Q: The target is Cyclic-phosphate processing Receiver domain-containing protein: MEKKSIYLDDVRTPISQNEWIVVRNYDEFVAKVTEIGFENIAKISLDHDLDRSAMVEWVYGAVRNYKIDYSKIREKTGLDCARWLIEQWKEGEPVCPVYTHSSNAIGASNIMGYINNYKHLAGLKQDCIRVQIKHTVENRETDSE

The starting binder is: SAQELMEQLRAFIRSFEDSIAWNQEDYKTAGGKDAEKVISDIEFFRGLLSFSQSELKKLEDAQ

In silico complex, binder last:
């Protein structure tokens, strides 16, 4: 039985499309994983997109207030997917490798930290790393880049 | 606390350094992205890096 790999991104599509099943949001991610079945998943790659203004507010606010205010972070789709995966793994579903292809270092660190912390606590290898996956950009052009 | 903020600033610095390197690598390889956008992102992360480094130094000098 051939296992499937899932790539979550709202605008990018991997060049190797026969390797990756692309989902664009949380609802599609949950539906696709459920359709395929956890035992049939080889790997998952997540994105975590953050606005520039949110990143500025996060960094400057941390210094100004001596604390981090996570309520200022808008786009959390990748973290929501990571949280959902961890909940399912805690319920007994098979664990798989998870990567992040985020171009945003803060977003990538959030994903890696979240997944690796769970895997550490579960006695698993902390194998979530940041990867570069060659891609084309789709649908993001709605803002006229 | 000051110690917690210093730890957070070190984490930010690592993240921004990684983002700069990541975007520099993106600039070398073909993708769907405009080279000017990649350069703009590098400049953006360099700004946050510089700010974080400056603030960390202030805290370290106060020790």
């Amino acid at each position: 039985m051939e296992k499937k790999s899932i790539y979550l991104d709202d605008v990018r599509t991997p060049i190797s499309q026969n390797e990756w099943i692309v989902v664009r949001n949380y609802d599609e991610f949950v539906a696709k994983v459920t359709e395929i079945g956890f035992e049939n998943i080889a790997k998952i790659s997540l994105d975590h997109d953050l606005d520039r203004s949110a990143m500025v507010e996060w960094v400057y606010g941390a210094v100004r207030n001596y604390k981090i205010d996570y309520s200022k972070i808008r786009e959390k789709t990748g973290l929501d997917c990571a949280r959902w995966l961890i909940e399912q793994w805690k319920e007994g579903e098979p664990v798989c490798p998870v990567y992040t292809h985020s171009s945003n270092a803060i977003g990538a660190s959030n994903i890696m930290g979240y997944i690796n912390n769970y895997k550490h606590l579960a006695g698993l290898k902390q194998d979530c790393i940041r990867v570069q996956i060659k891609h084309t950009v789709e649908n993001r052009e709605t803002d006229s880049e | 606390s000051a110690q917690e903020l210093m730890e957070q600033l070190r984490a930010f610095i690592r993240s921004f350094e990684d983002s700069i390197a990541w975007n520099q690598e993106d600039y070398k390889t073909a993708g769907g992205k405009d080279a000017e956008k990649v350069i703009s992102d590098i400049e953006f992360f360099r700004g946050l890096l510089s700010f974080s480094q400056s603030e960390l130094k202030k805290l370290e000098d106060a020790q």

A: Every structure and effect described here comes from computational prediction, not measurement.

Q: In binder helix 2, F44 rests on target R52, M55 and V56, and E55 on target V63. How does F44→L/E55→F affect affinity?

A: Predicted affinity decreases, so the starting binder remains the parent sequence. No reliable pose emerges, and neither mutation can be singled out.

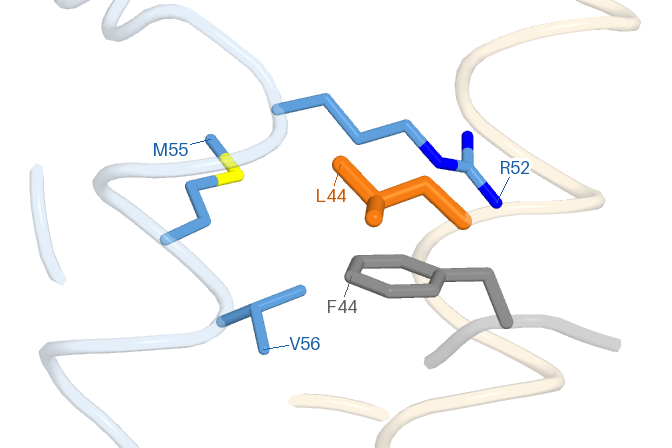
F44→L beside target R52, M55 and V56, with the old side chain gray, the new one orange and target residues blue. These views use one predicted model apiece and draw its polar contacts as dashes; some don't hold up in repeat predictions, and the text doesn't count them.

Q: Binder Q8, in helix 1, touches target I68, and F45, in helix 2, touches target M55 and N104. Would Q8→L/F45→T be preferred over the parent sequence?

A: No; neither is predicted to bind better, so the parent stays. The pose shifts, with L8 still on target I68 and T45 making no steady contact. The ring at 45 seems dispensable here.

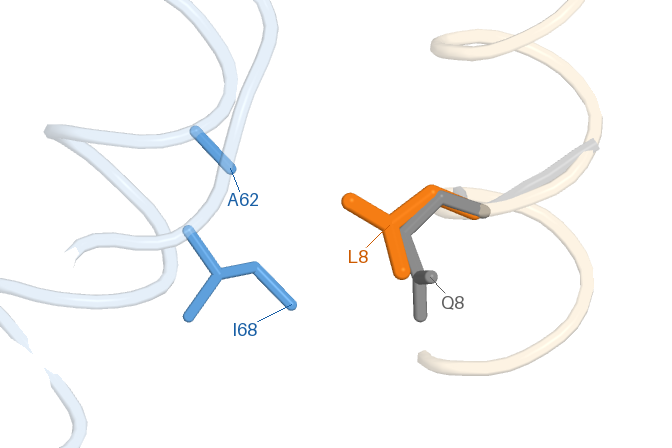
Q8→L near target A62 and I68, with the old binder overlaid on the new pose.

Q: Binder K37, in helix 2, has no steady contact. Is K37→H worth synthesizing for tighter binding?

A: Likely yes; predicted binding improves, and it joins the parent sequence. H37 meets target V137, while binder D18 gains contact with target A105 and a salt bridge to R130. The compact ring may settle more readily than flexible lysine.

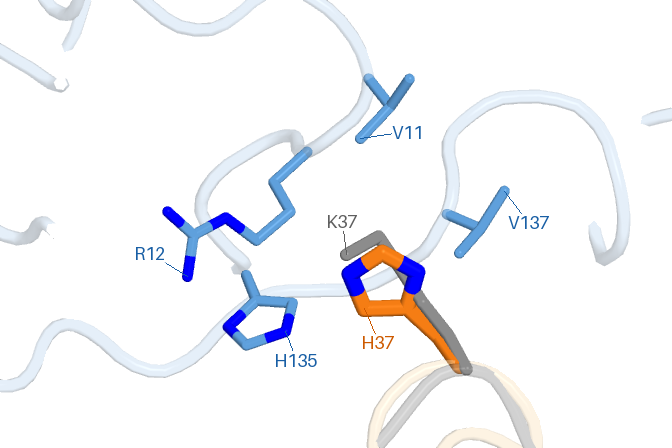
K37→H near target V11, R12, H135 and V137, with the old binder overlaid on the new pose.

Q: Binder W22, in helix 1, lies against target S103, R130, V131 and Q132. Should I prioritize W22→F?

A: No particular reason; predicted binding is unchanged, and W22 stays. Phenylalanine trades target V131 for S102 and preserves a backbone hydrogen bond to Q132, so a smaller ring apparently suffices.

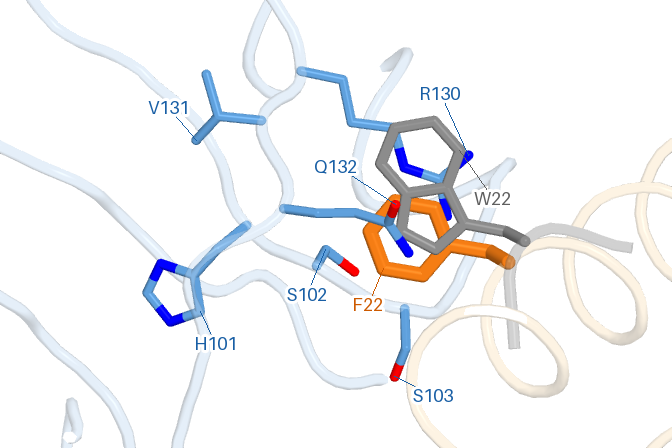
W22→F among target S102, S103, R130, V131 and Q132.

Q: At that same site, what does W22→Q do to affinity?

A: Predicted affinity decreases, so W22 stays. Glutamine finds no lasting contact, and binder D18 loses target A105 and R130. This patch probably needs a broad ring face that a flexible amide cannot supply.

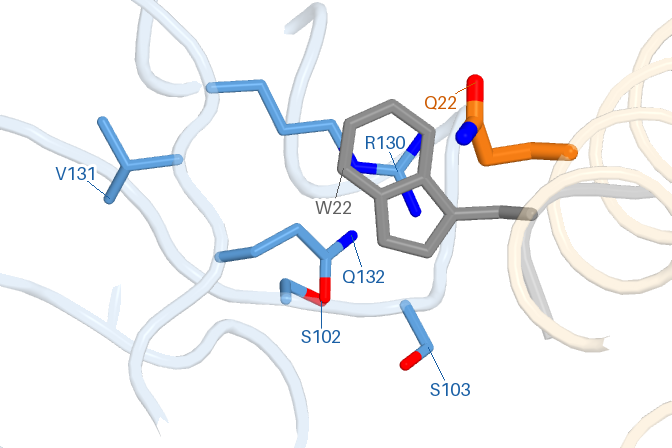
W22→Q among target S103, R130, V131 and Q132.

Q: Binder E4, in helix 1, only grazes target I68. Would E4→L be preferable?

A: No; the two are predicted to bind alike, and E4 stays. Leucine has no steady partner, suggesting a peripheral position. Binder Q8 loses a hydrogen bond to target Y70 without evident cost.

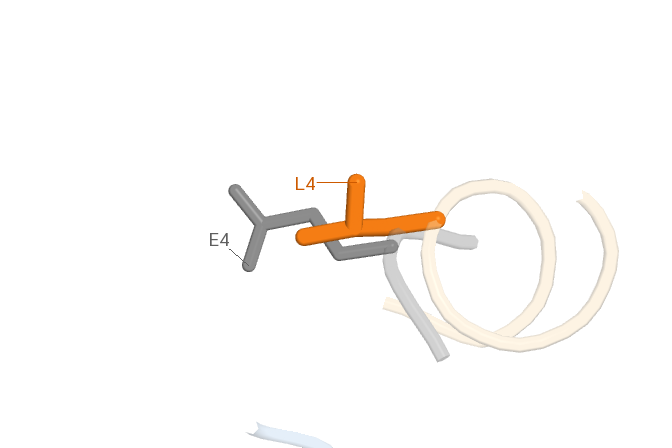
E4→L, with no target residue close enough to draw.

Q: In binder helix 1, F12 sits on target W58 and V59, and E25 brushes target Q132. Is F12→P/E25→R worth making?

A: No, it is predicted to bind worse and is dropped. The pose is uncertain. Proline may disrupt the helix as well as removing the ring, though its effect is not isolated.

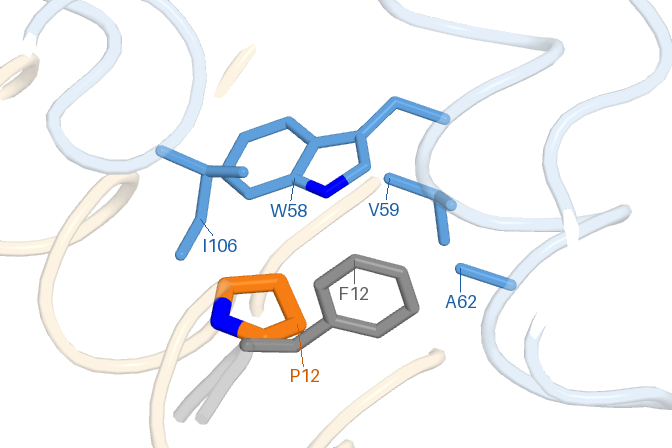
F12→P near target W58, V59, A62 and I106.

Q: Binder D26, in helix 1, skims target Q132 and H135; K33, in helix 2, has no steady contact. Should I prioritize D26→E/K33→I?

A: No, set it aside; predicted binding falls. Both positions engage much as before, leaving the cause unclear, although binder F16 loses target M55.

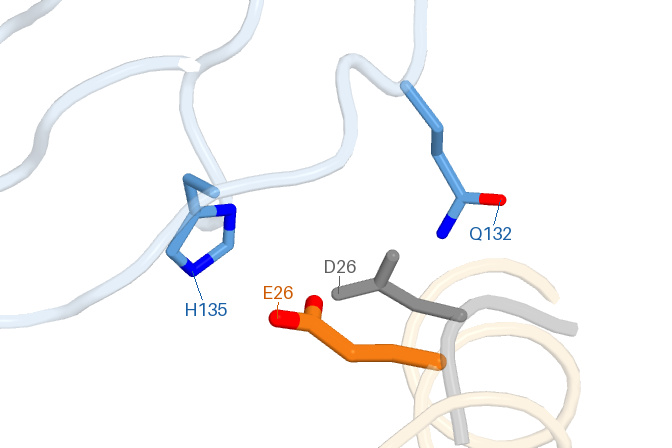
D26→E beside target Q132 and H135.

Q: Binder F16, in helix 1, contacts target M55 and V59. What is the effect of F16→Y?

A: Computed affinity decreases, so F16 stays. Tyrosine only brushes target V59. Its hydroxyl probably suits this nonpolar surface poorly, since burying a polar group without a partner is costly.

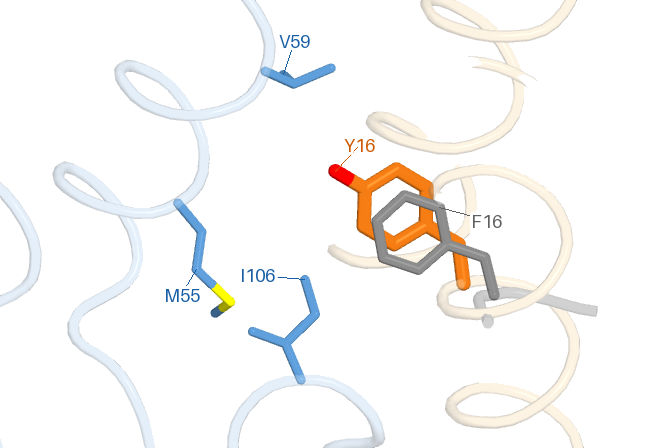
F16→Y near target M55, V59 and I106.

Q: Returning to binder F12, on target W58 and V59, would F12→A be preferred?

A: No, the parent sequence is predicted to bind far better and stays. The variant has no dependable pose. Alanine favors helices, so the likely cause is the loss of a large hydrophobic anchor.

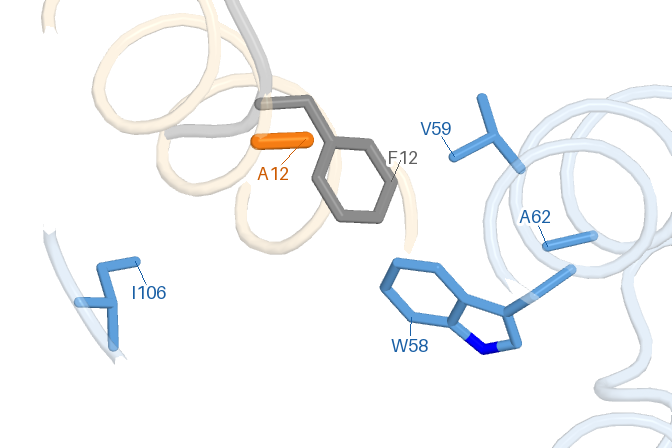
F12→A near target W58, V59, A62 and I106.

Q: In binder helix 2, E36 has no steady partner, and F44 covers target R52, M55 and V56. Is E36→Q/F44→W worth synthesizing?

A: No, it is expected to bind worse and is dropped. Q36 stays unengaged and W44 keeps the same partners, but binder S40 loses its hydrogen bond to target R52, and binder L48 loses target M55. The larger ring may displace its neighbors, though either mutation could contribute.

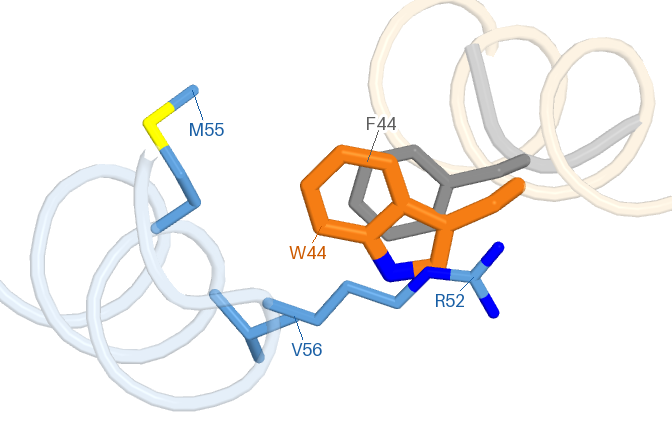
F44→W beside target R52, M55 and V56.

Q: Binder S40, in helix 2, hydrogen-bonds to target R52. Does S40→E deserve priority?

A: Not particularly; predicted binding is unchanged, and S40 stays. Glutamate hardly contacts target R52. A nearby opposite charge does not guarantee a salt bridge.

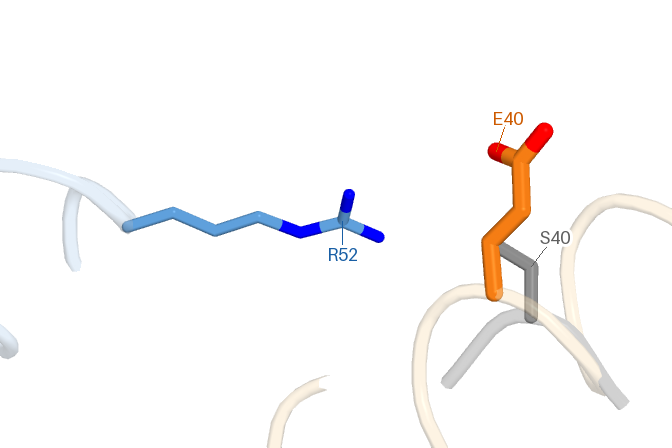
S40→E beside target R52.

Q: Binder L5, in helix 1, meets target A62, V63 and Y66, while F45 meets target N104. How does L5→K/F45→Y affect affinity?

A: Predicted affinity increases greatly, and both mutations enter the parent sequence. K5 keeps only target Y66, and Y45 keeps target N104. The pose shifts: binder Q8 and L9 gather on target Y66, and binder F12 trades target W58 for A62. This rearrangement may explain the gain, but neither mutation is tested alone.

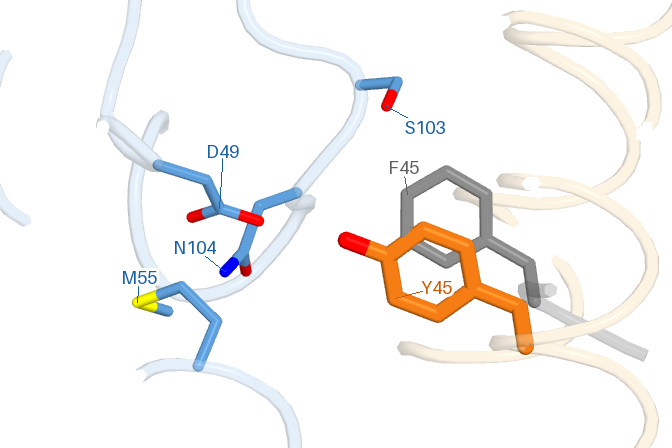
F45→Y near target D49, M55, S103 and N104.

Q: In binder helix 1, L9 now touches target Y66, and W22 still covers target S103 and R130 through Q132. Would L9→F/W22→Y be preferred?

A: No, the parent sequence is predicted to bind far better and stays. Y22 adds hydrogen bonds to the backbone of target H101 and V131, but the pose shifts. F9 moves to target A62, and binder K5 and F12 leave target Y66. The lost packing may outweigh the new bonds.

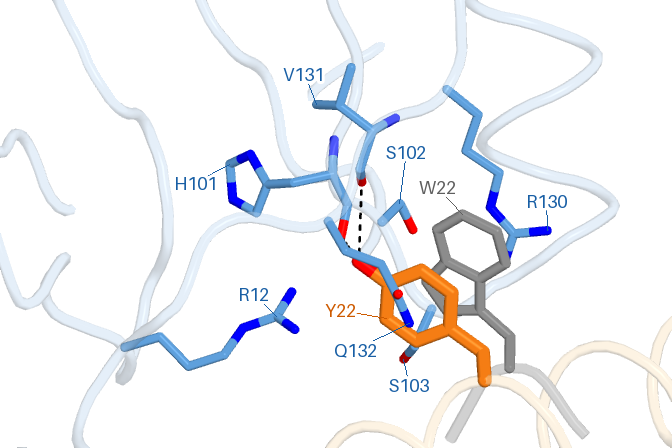
W22→Y among target H101, S103, R130, V131 and Q132.

Q: Binder D26 now forms a salt bridge with target R12, and F51, in helix 2, lies on target Y60, V63 and R64. Is D26→L/F51→A worth making?

A: No, it is expected to bind worse and is dropped. L26 touches target Q132 instead, and A51 retains only target Y60. Losing the charge pair, the ring or both could be responsible.

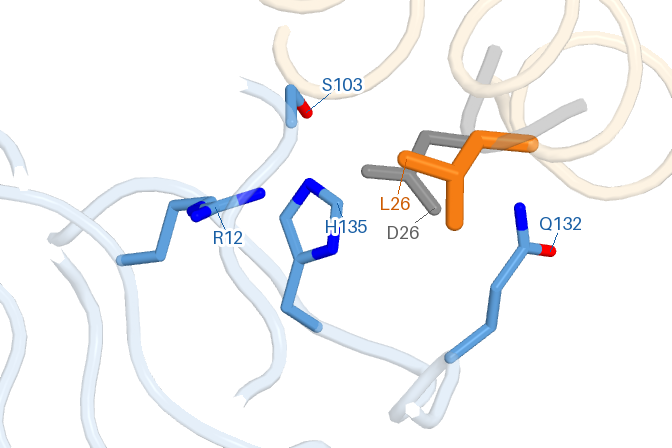
D26→L near target R12, S103, Q132 and H135.

Q: Binder K5 leans on target Y66, and S40 hydrogen-bonds to target R52. Should I prioritize K5→L/S40→D?

A: No, discard it; predicted binding falls sharply. D40 only grazes target R52. L5 regains target A62 and V63, while binder Q8 and L9 leave target Y66. Leucine may pull helix 1 toward its earlier arrangement, though the aspartate could also matter.

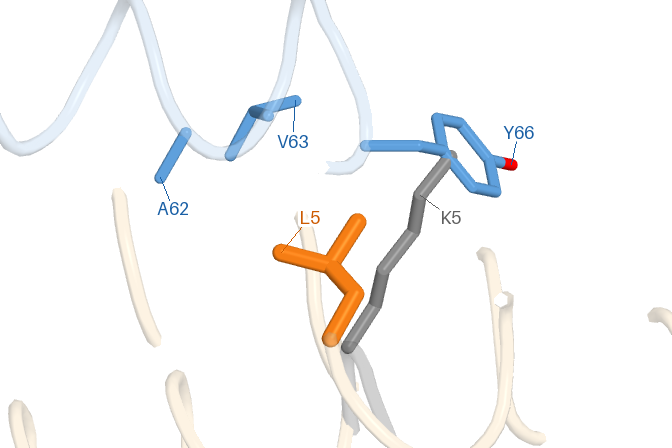
K5→L near target A62, V63 and Y66, with the old binder overlaid on the new pose.

Q: Binder F16 now rests on target V59 and V63, and Y45 on target N104. What does F16→R/Y45→H do to affinity?

A: Predicted affinity decreases greatly, so the parent stays. No reliable pose emerges. Placing a charge against two valines is a plausible cause, but the histidine's share is unknown.

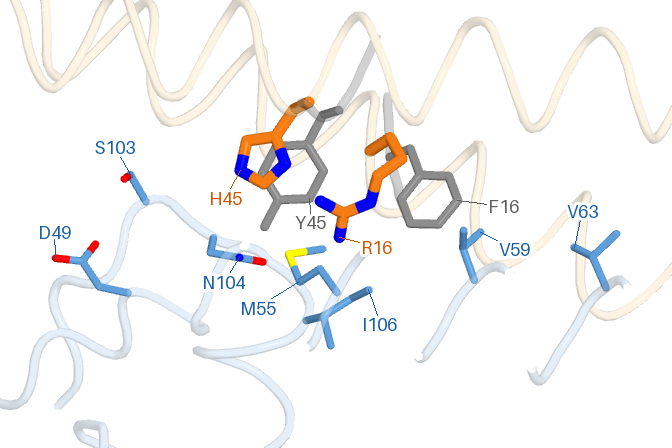
F16→R/Y45→H near target M55, V59, V63 and N104.

Q: Binder K5 and L9 both contact target Y66. Would K5→R/L9→I be preferred?

A: No; neither version is predicted to bind better, and the parent stays. Both replacements still touch target Y66, probably because each preserves the original's chemistry.

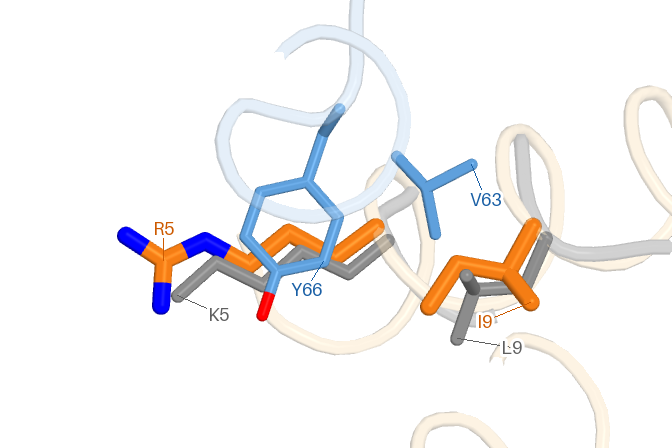
K5→R/L9→I beside target V63 and Y66.

Q: Which design is best overall?

A: The one carrying L5→K/K37→H/F45→Y, predicted to bind far better than the start: SAQEKMEQLRAFIRSFEDSIAWNQEDYKTAGGKDAEHVISDIEFYRGLLSFSQSELKKLEDAQ

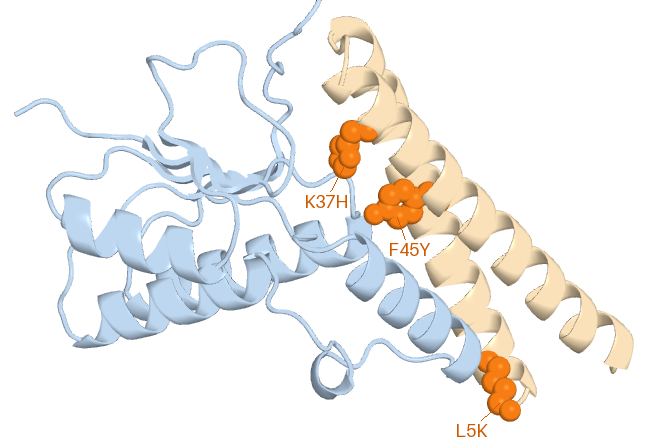
The final complex, with the target pale blue, the binder pale orange and the L5→K/K37→H/F45→Y side chains as orange spheres.

Q: What does this target want from a binder?

A: The predictions favor a hydrophobic face against the target's V56 to Y66 stretch. Phenylalanines at binder 12 and 16 have the clearest support, with F44 and F51 supported only by paired mutations. Binder 22 suits tryptophan or phenylalanine against target S103, R130 and Q132, and binder 37 suits histidine, which finally rests on target V11 and R12.

They also favor a long, positive side chain at binder 5 together with Y45, and an aliphatic residue at binder 9 beside target Y66. Binder D18, D26 and D41 form modelled salt bridges with target R130, R12 and R52, respectively, though their separate value is untested.

The predictions disfavor removing the ring at binder 12 or 22 and adding polarity at 16, and they show no gain from an acid at 40.